# Nanobody variants against a DUF4259 domain-containing protein

The surface covered by this nanobody (VHH) comprised two helical stretches, the loop between them and the loop that follows, on a DUF4259 domain-containing protein from a Deltaproteobacteria bacterium. All structures and binding effects described here were computed, not measured.

Target sequence: MGAWGEGPFDNDRALDWLGDLASAPDLGFIREALALAVGDPDAPEYLDSADAAAAIAAAEIVAALQGYARFPLPDNAVKWLMDHCELPGGPLVPLAREAVTRVLTSSELQELWAESATYEAWKAETEGLLRRLVAP

Starting nanobody: QVQLQESGGGLVQAGGSLRLSCAASGSIYILKAAGWYRQAPGKEREQVAGIFGRGLTYYADSVKGRFTISRDNDTVYLQMNSLKPEDTAVYYCAAKVRLSSPSSKVPEYWGQGTQVTVSS

Here is the predicted structure of the unmutated complex.
Amino acid sequence: MGAWGEGPFDNDRALDWLGDLASAPDLGFIREALALAVGDPDAPEYLDSADAAAAIAAAEIVAALQGYARFPLPDNAVKWLMDHCELPGGPLVPLAREAVTRVLTSSELQELWAESATYEAWKAETEGLLRRLVAP
Amino acid sequence: QVQLQESGGGLVQAGGSLRLSCAASGSIYILKAAGWYRQAPGKEREQVAGIFGRGLTYYADSVKGRFTISRDNDTVYLQMNSLKPEDTAVYYCAAKVRLSSPSSKVPEYWGQGTQVTVSS
């Protein structure tokens, strides 16, 4: 997966996912990315870096809907949020927290970053997202 | 109810500047998002700039680097620099607001528009 920084949108997968979000009329596309990352606890599967990156991107949108957006966000994320800020992100917060926690603890994305000199920067960024996902 | 009123439009020569303002009347608890839209004769309305939450901004490619959206409380501004004849349009502000803290509804309001004319 192509990445050029530690931020949630500093990679090709997150930007591709965000491009697909542009046409989403509701929270379904966001919920799907989060649910995929959480998976089935009775049949755990390996969480690859692409699905983890999409889940982090989805969780950033949930945080923004709840008033805790990171700065900056890509232009098309801001446009989607302006167009859909009436959608109720609160019910997705628990799922988003679970997805981000899994990315942090048991994902290919975490494993790849753990071998990088900038791992602590990525971890801090992703833990910051978890803190911005305030339980309703 | 909330009413939006645009001001600051007018006639300006190409290369000039204008500053549009959008004032809200009525009670607003939270301004969730606001934007400027424009419609030229015979064309569909397009969003030219927007602001979400605490200051995340969006700009259409045609105005990036020339236009700046900002807000001060419930007043939204559009600073338009290096204006071109193709910027000629009626400009509208729109806002999505929460009216009270117990309500989850986020109604949208539109202004009546202000004419901007850029002469060559």

Numbering runs sequentially along each chain, with no antibody scheme. The target's helices presented A64, D75, V78, K79, L81 and M82, and its loops F71, P72, L73, C85 and E86. All replacements were in the binder, and each variant was compared with the baseline, the best design up to that point.

## L56→Y

Should L56→Y be made, recognition of the target was predicted to deteriorate sharply. In CDR2, L56 had rested against the target's F71, P72, L73 and V78. The variant could not be placed reliably on the target, perhaps because the tyrosine ring was too bulky for this site.

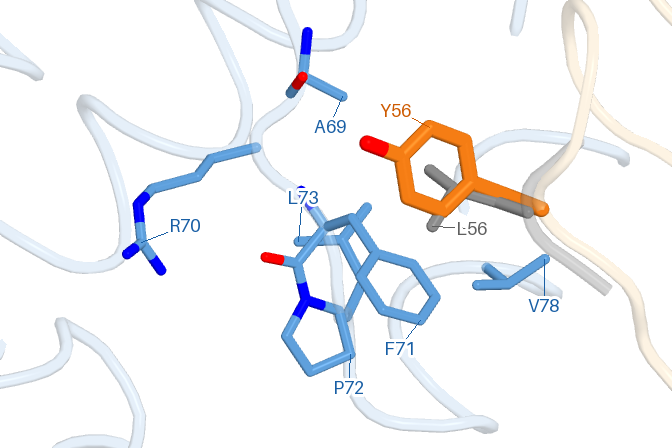
L56→Y near target F71, P72, L73 and V78, with the old side chain gray, the new one orange and target residues blue. The close-ups each come from a single predicted structure, whose polar contacts are dashed; only those that persist from model to model count as bonds in the text.

## A34→N/G50→H

Taken together, A34→N/G50→H appeared strongly to disfavor predicted binding. A34 in CDR1 and G50 in CDR2 had only grazed the target's M82, and no dependable complex emerged after the change. Larger polar side chains may have crowded the methionine or disturbed the nanobody itself, but their effects could not be separated.

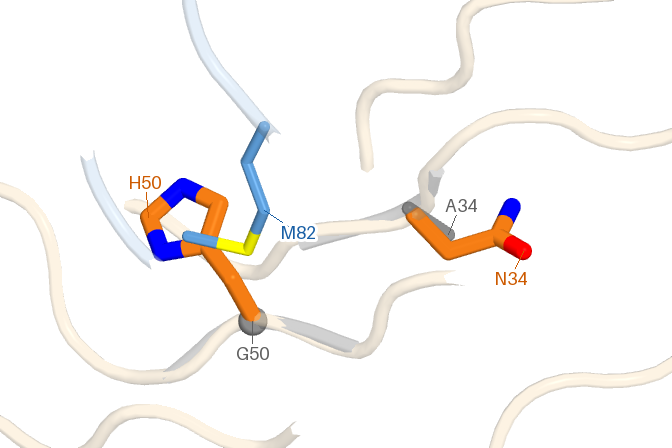
A34→N/G50→H near target M82, with the variant superimposed on the earlier design's pose.

## F52→A

F52→A greatly weakened predicted binding. The CDR2 phenylalanine had sat among the target's A64, L81, M82 and C85, a largely nonpolar cluster. The variant's position was uncertain, and a methyl group probably left most of that space empty.

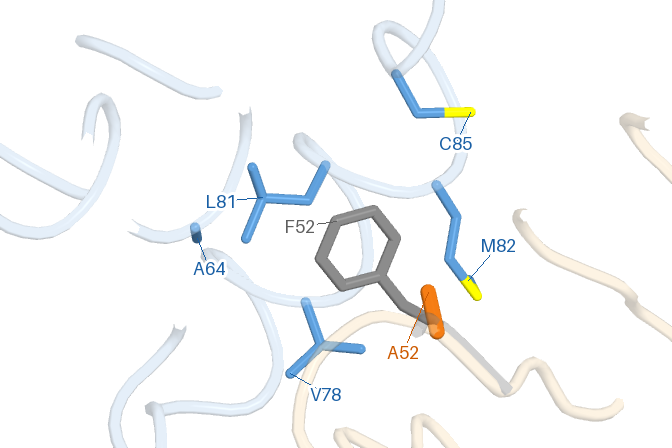
F52→A near target A64, L81, M82 and C85, with the variant superimposed on the earlier design's pose.

## L56→V

With L56→V, recognition was expected to deteriorate markedly, and no trustworthy binding mode was found. Valine is shorter than leucine and branches next to the backbone, so it may have fitted poorly against the target's F71, P72, L73 and V78. Nonpolar character alone did not seem sufficient here.

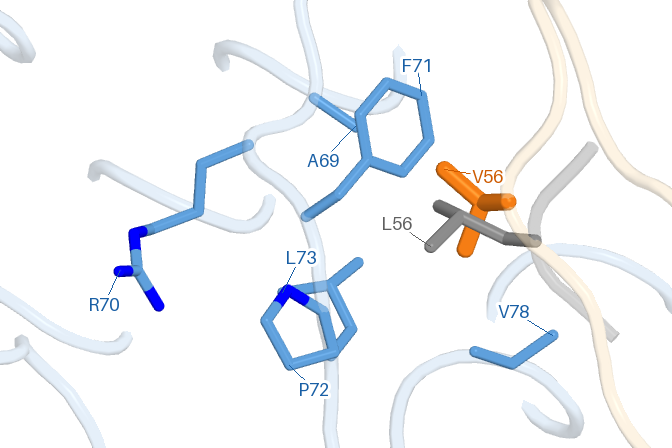
L56→V beside target F71, P72, L73 and V78.

## F52→V

On its own, F52→V appeared heavily to disfavor modelled binding. As with alanine, the complex was poorly defined. Valine kept the position hydrophobic but presumably could not span the target's A64, L81, M82 and C85 as the ring had.

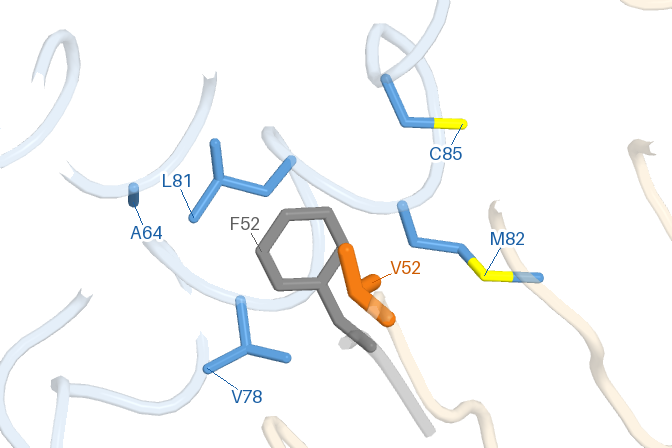
F52→V beside target A64, L81, M82 and C85.

## Y58→M/K96→Y/V106→K

Y58→M/K96→Y/V106→K weakened computed binding by a wide margin and left the docking uncertain. Y58 in CDR2 had lain against the target's D75, K79 and M82. In CDR3, K96 had hydrogen-bonded to the backbone of target M82 and D83, touched C85 and formed a salt bridge with E86, which V106 also contacted.

Lysine suits the end of a helix, where backbone carbonyls are exposed, especially with a glutamate nearby. Losing K96 was therefore a plausible cause, though it was not tested alone.

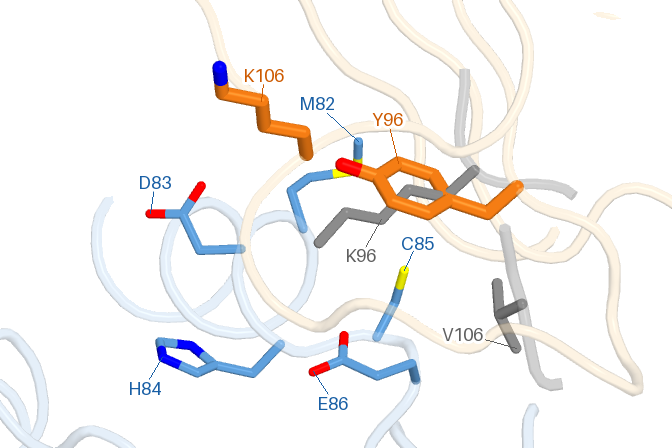
K96→Y and V106→K near target M82, D83, C85 and E86.

## R54→G/L56→E/V106→Y

Should R54→G/L56→E/V106→Y be made, recognition was predicted to fall steeply. R54 in CDR2 had brushed the target's G67, L56 had met the nonpolar patch around L73, and V106 had touched E86. No reliable arrangement was obtained. Burying glutamate against that patch could be costly, but either of the other replacements might have contributed.

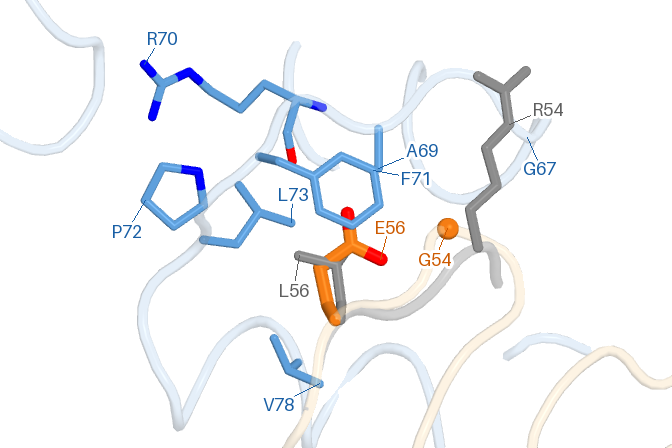
R54→G and L56→E near target G67, F71, L73 and V78, with the variant superimposed on the earlier design's pose.

## F52→V/T57→V

F52→V/T57→V appeared strongly to disfavor predicted binding, again without a credible complex. T57 in CDR2 had made only glancing contact with the target's D75 and V78. F52→V had been very damaging alone, so this variant showed only that valine at 57 did not rescue it.

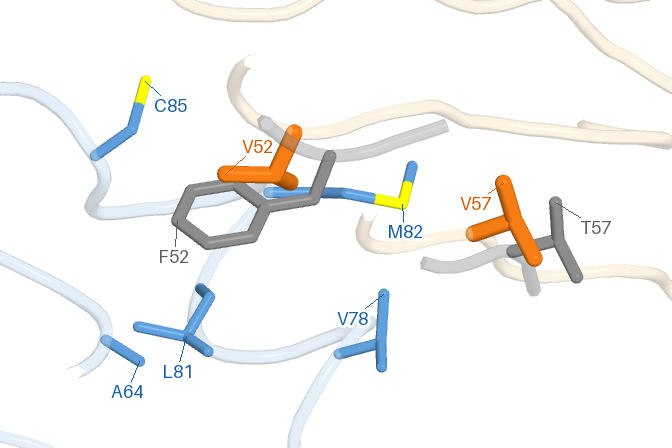
F52→V/T57→V with target A64, V78, L81, M82 and C85.

## Y58→I

Y58→I strengthened predicted binding and became the baseline. Tyrosine had contacted the target's D75, K79 and M82, whereas isoleucine kept D75 and K79 and exchanged M82 for V78. The compact aliphatic side chain may have fitted better against that valine and the hydrocarbon part of the lysine. The gain came despite the loss of a hydrogen bond from the binder's framework Q47 to target K79.

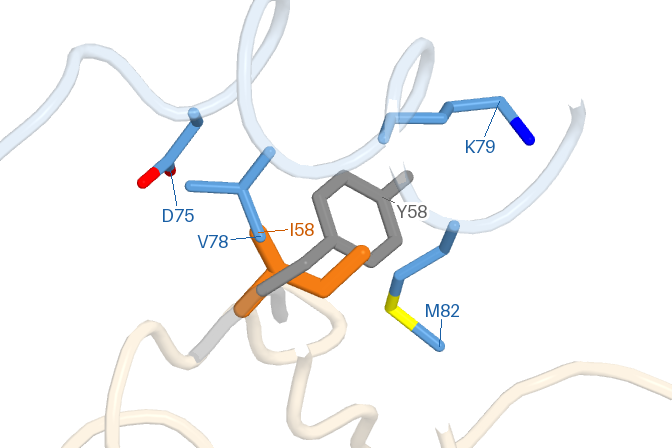
Y58→I beside target D75, V78, K79 and M82.

## L31→I/K32→R

With L31→I/K32→R, recognition was expected to improve, and both CDR1 replacements were carried forward. Neither leucine nor isoleucine at 31 touched the target consistently. In the baseline, K32 had hydrogen-bonded to the backbone of target L65 and leaned on C85. R32 kept these contacts and added a hydrogen bond to the C85 backbone. Arginine's broad guanidinium group can bridge separate carbonyls, which may explain the gain, although an indirect effect of I31 remained possible.

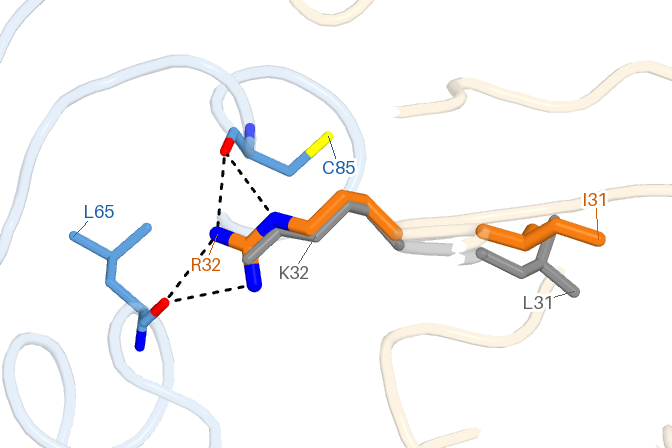
L31→I/K32→R with target L65 and C85.

## A33→Q/F52→Y/R54→E

As a set, A33→Q/F52→Y/R54→E appeared severely to disfavor modelled binding, and the nanobody found no well-defined position. A33 in CDR1 had rested on the target's M82, F52 had filled the adjoining nonpolar cluster, and R54 in this baseline had hydrogen-bonded to the backbone of target G67. Glutamine added bulk, tyrosine added a hydroxyl that might be buried, and glutamate removed a side-chain donor. Any of these could have mattered.

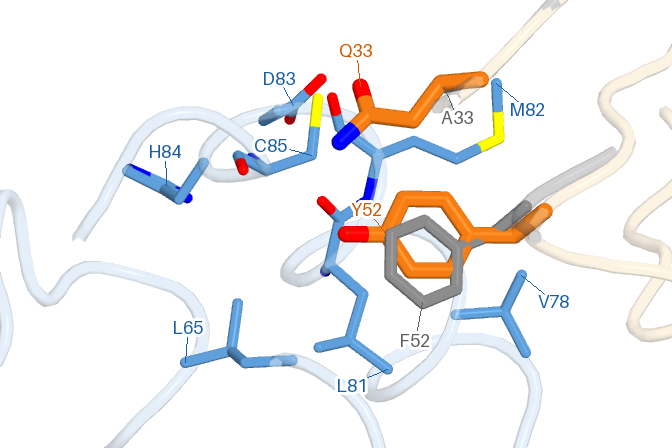
A33→Q and F52→Y near target L81, M82 and C85, with the variant superimposed on the earlier design's pose.

## G55→W

G55→W weakened computed binding and was not kept. The CDR2 glycine had scarcely reached the target's F71, while tryptophan settled against it. The added contact did not explain the decline, though so large a residue may have strained the loop.

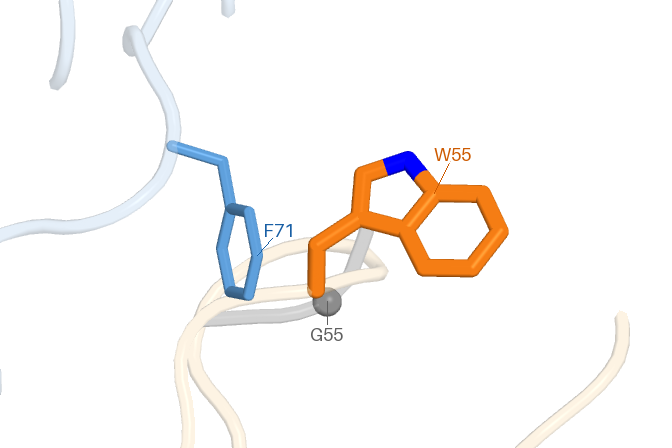
G55→W beside target F71.

## L56→N

Should L56→N be made, recognition was predicted to improve, so this variant became the baseline. Leucine had by then been lying against the target's A69, F71, L73 and V78. Asparagine retained L73 and V78 and hydrogen-bonded to the backbone of R70 and L73. Elsewhere, the salt bridge from binder K96 to target E86, absent in the preceding baseline, returned.

Asparagine is close to leucine in size and branches at the same atom, and its neutral amide can both donate and accept hydrogen bonds. It probably kept a fit that tyrosine and valine lacked while also satisfying the loop's backbone.

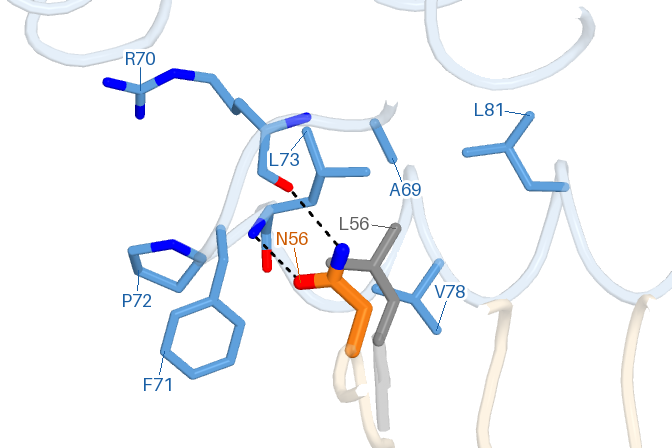
L56→N beside target R70, F71, L73 and V78.

## F52→I

Taken on its own, F52→I appeared to disfavor predicted binding, and phenylalanine stayed. Isoleucine still touched the target's L81 and M82 but lost A64 and C85, suggesting that the ring's reach mattered. The decline was milder than with alanine or valine, although the baseline had also changed.

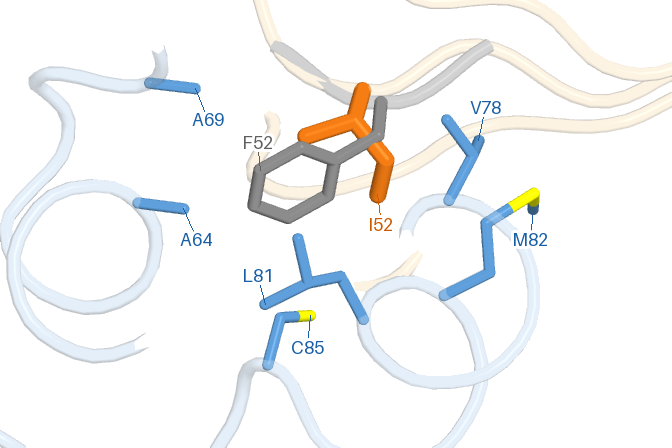
F52→I beside target A64, L81, M82 and C85.

## G55→V/V106→I/P107→L

G55→V/V106→I/P107→L strengthened predicted binding, and all three replacements were kept. V55 rested on the target's F71, which glycine had only skimmed. I106 touched target E86 as valine had, and CDR3 position 107 made no lasting contact before or after. Binder R32 gained a hydrogen bond to the backbone of target A64 but lost its hold on C85.

Valine may have covered F71 without the bulk of tryptophan, but no single replacement could be credited.

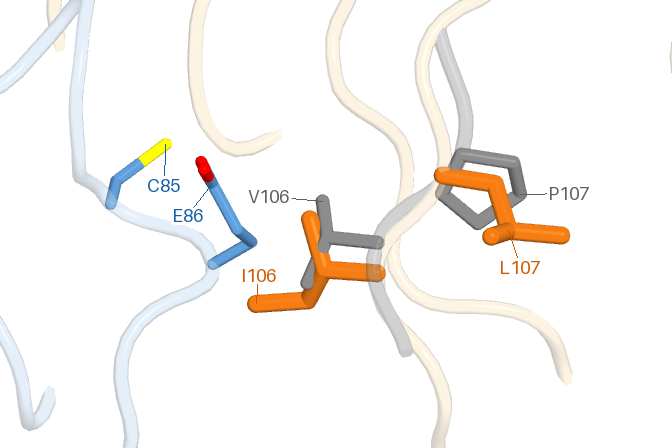
V106→I and P107→L with target C85 and E86.

## The resulting design

The best design overall carried L31→I/K32→R/G55→V/N-terminally unchanged framework aside, L56→N/Y58→I/V106→I/P107→L. It was predicted to bind far better than the starting nanobody, with a confidently modelled interface.

Final nanobody: QVQLQESGGGLVQAGGSLRLSCAASGSIYIIRAAGWYRQAPGKEREQVAGIFGRVNTIYADSVKGRFTISRDNDTVYLQMNSLKPEDTAVYYCAAKVRLSSPSSKILEYWGQGTQVTVSS

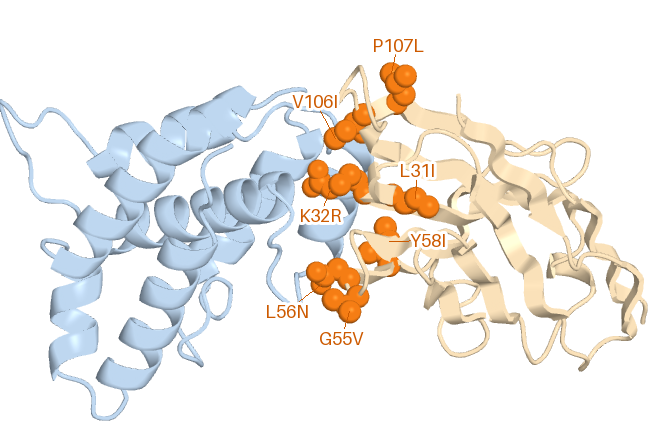
The final complex, with the target pale blue, the binder pale orange and side chains that differ from the start shown as orange spheres.

## What the predictions favored

The predictions favored phenylalanine at binder position 52, spanning the target's A64, A69, L81, M82 and C85. Beside it, they favored asparagine at 56 to engage the backbone of target R70 and L73, and a compact hydrophobic isoleucine at 58 against target D75, V78 and K79.

Basic binder residues surrounded this core: R32 at the backbone of target A64 and L65, K96 at the helix end and target E86, and framework K64 opposite target D75. The binder's small A33 met target M82, while V55 and I106 added nonpolar contact with target F71 and E86. Support for these positions came only from combined replacements or retained contacts.

The predictions argued against smaller side chains at 52, tyrosine or valine at 56, and tryptophan at 55. Less certainly, they discouraged a negative charge at 56, bulky polar residues facing target M82, and the loss of K96.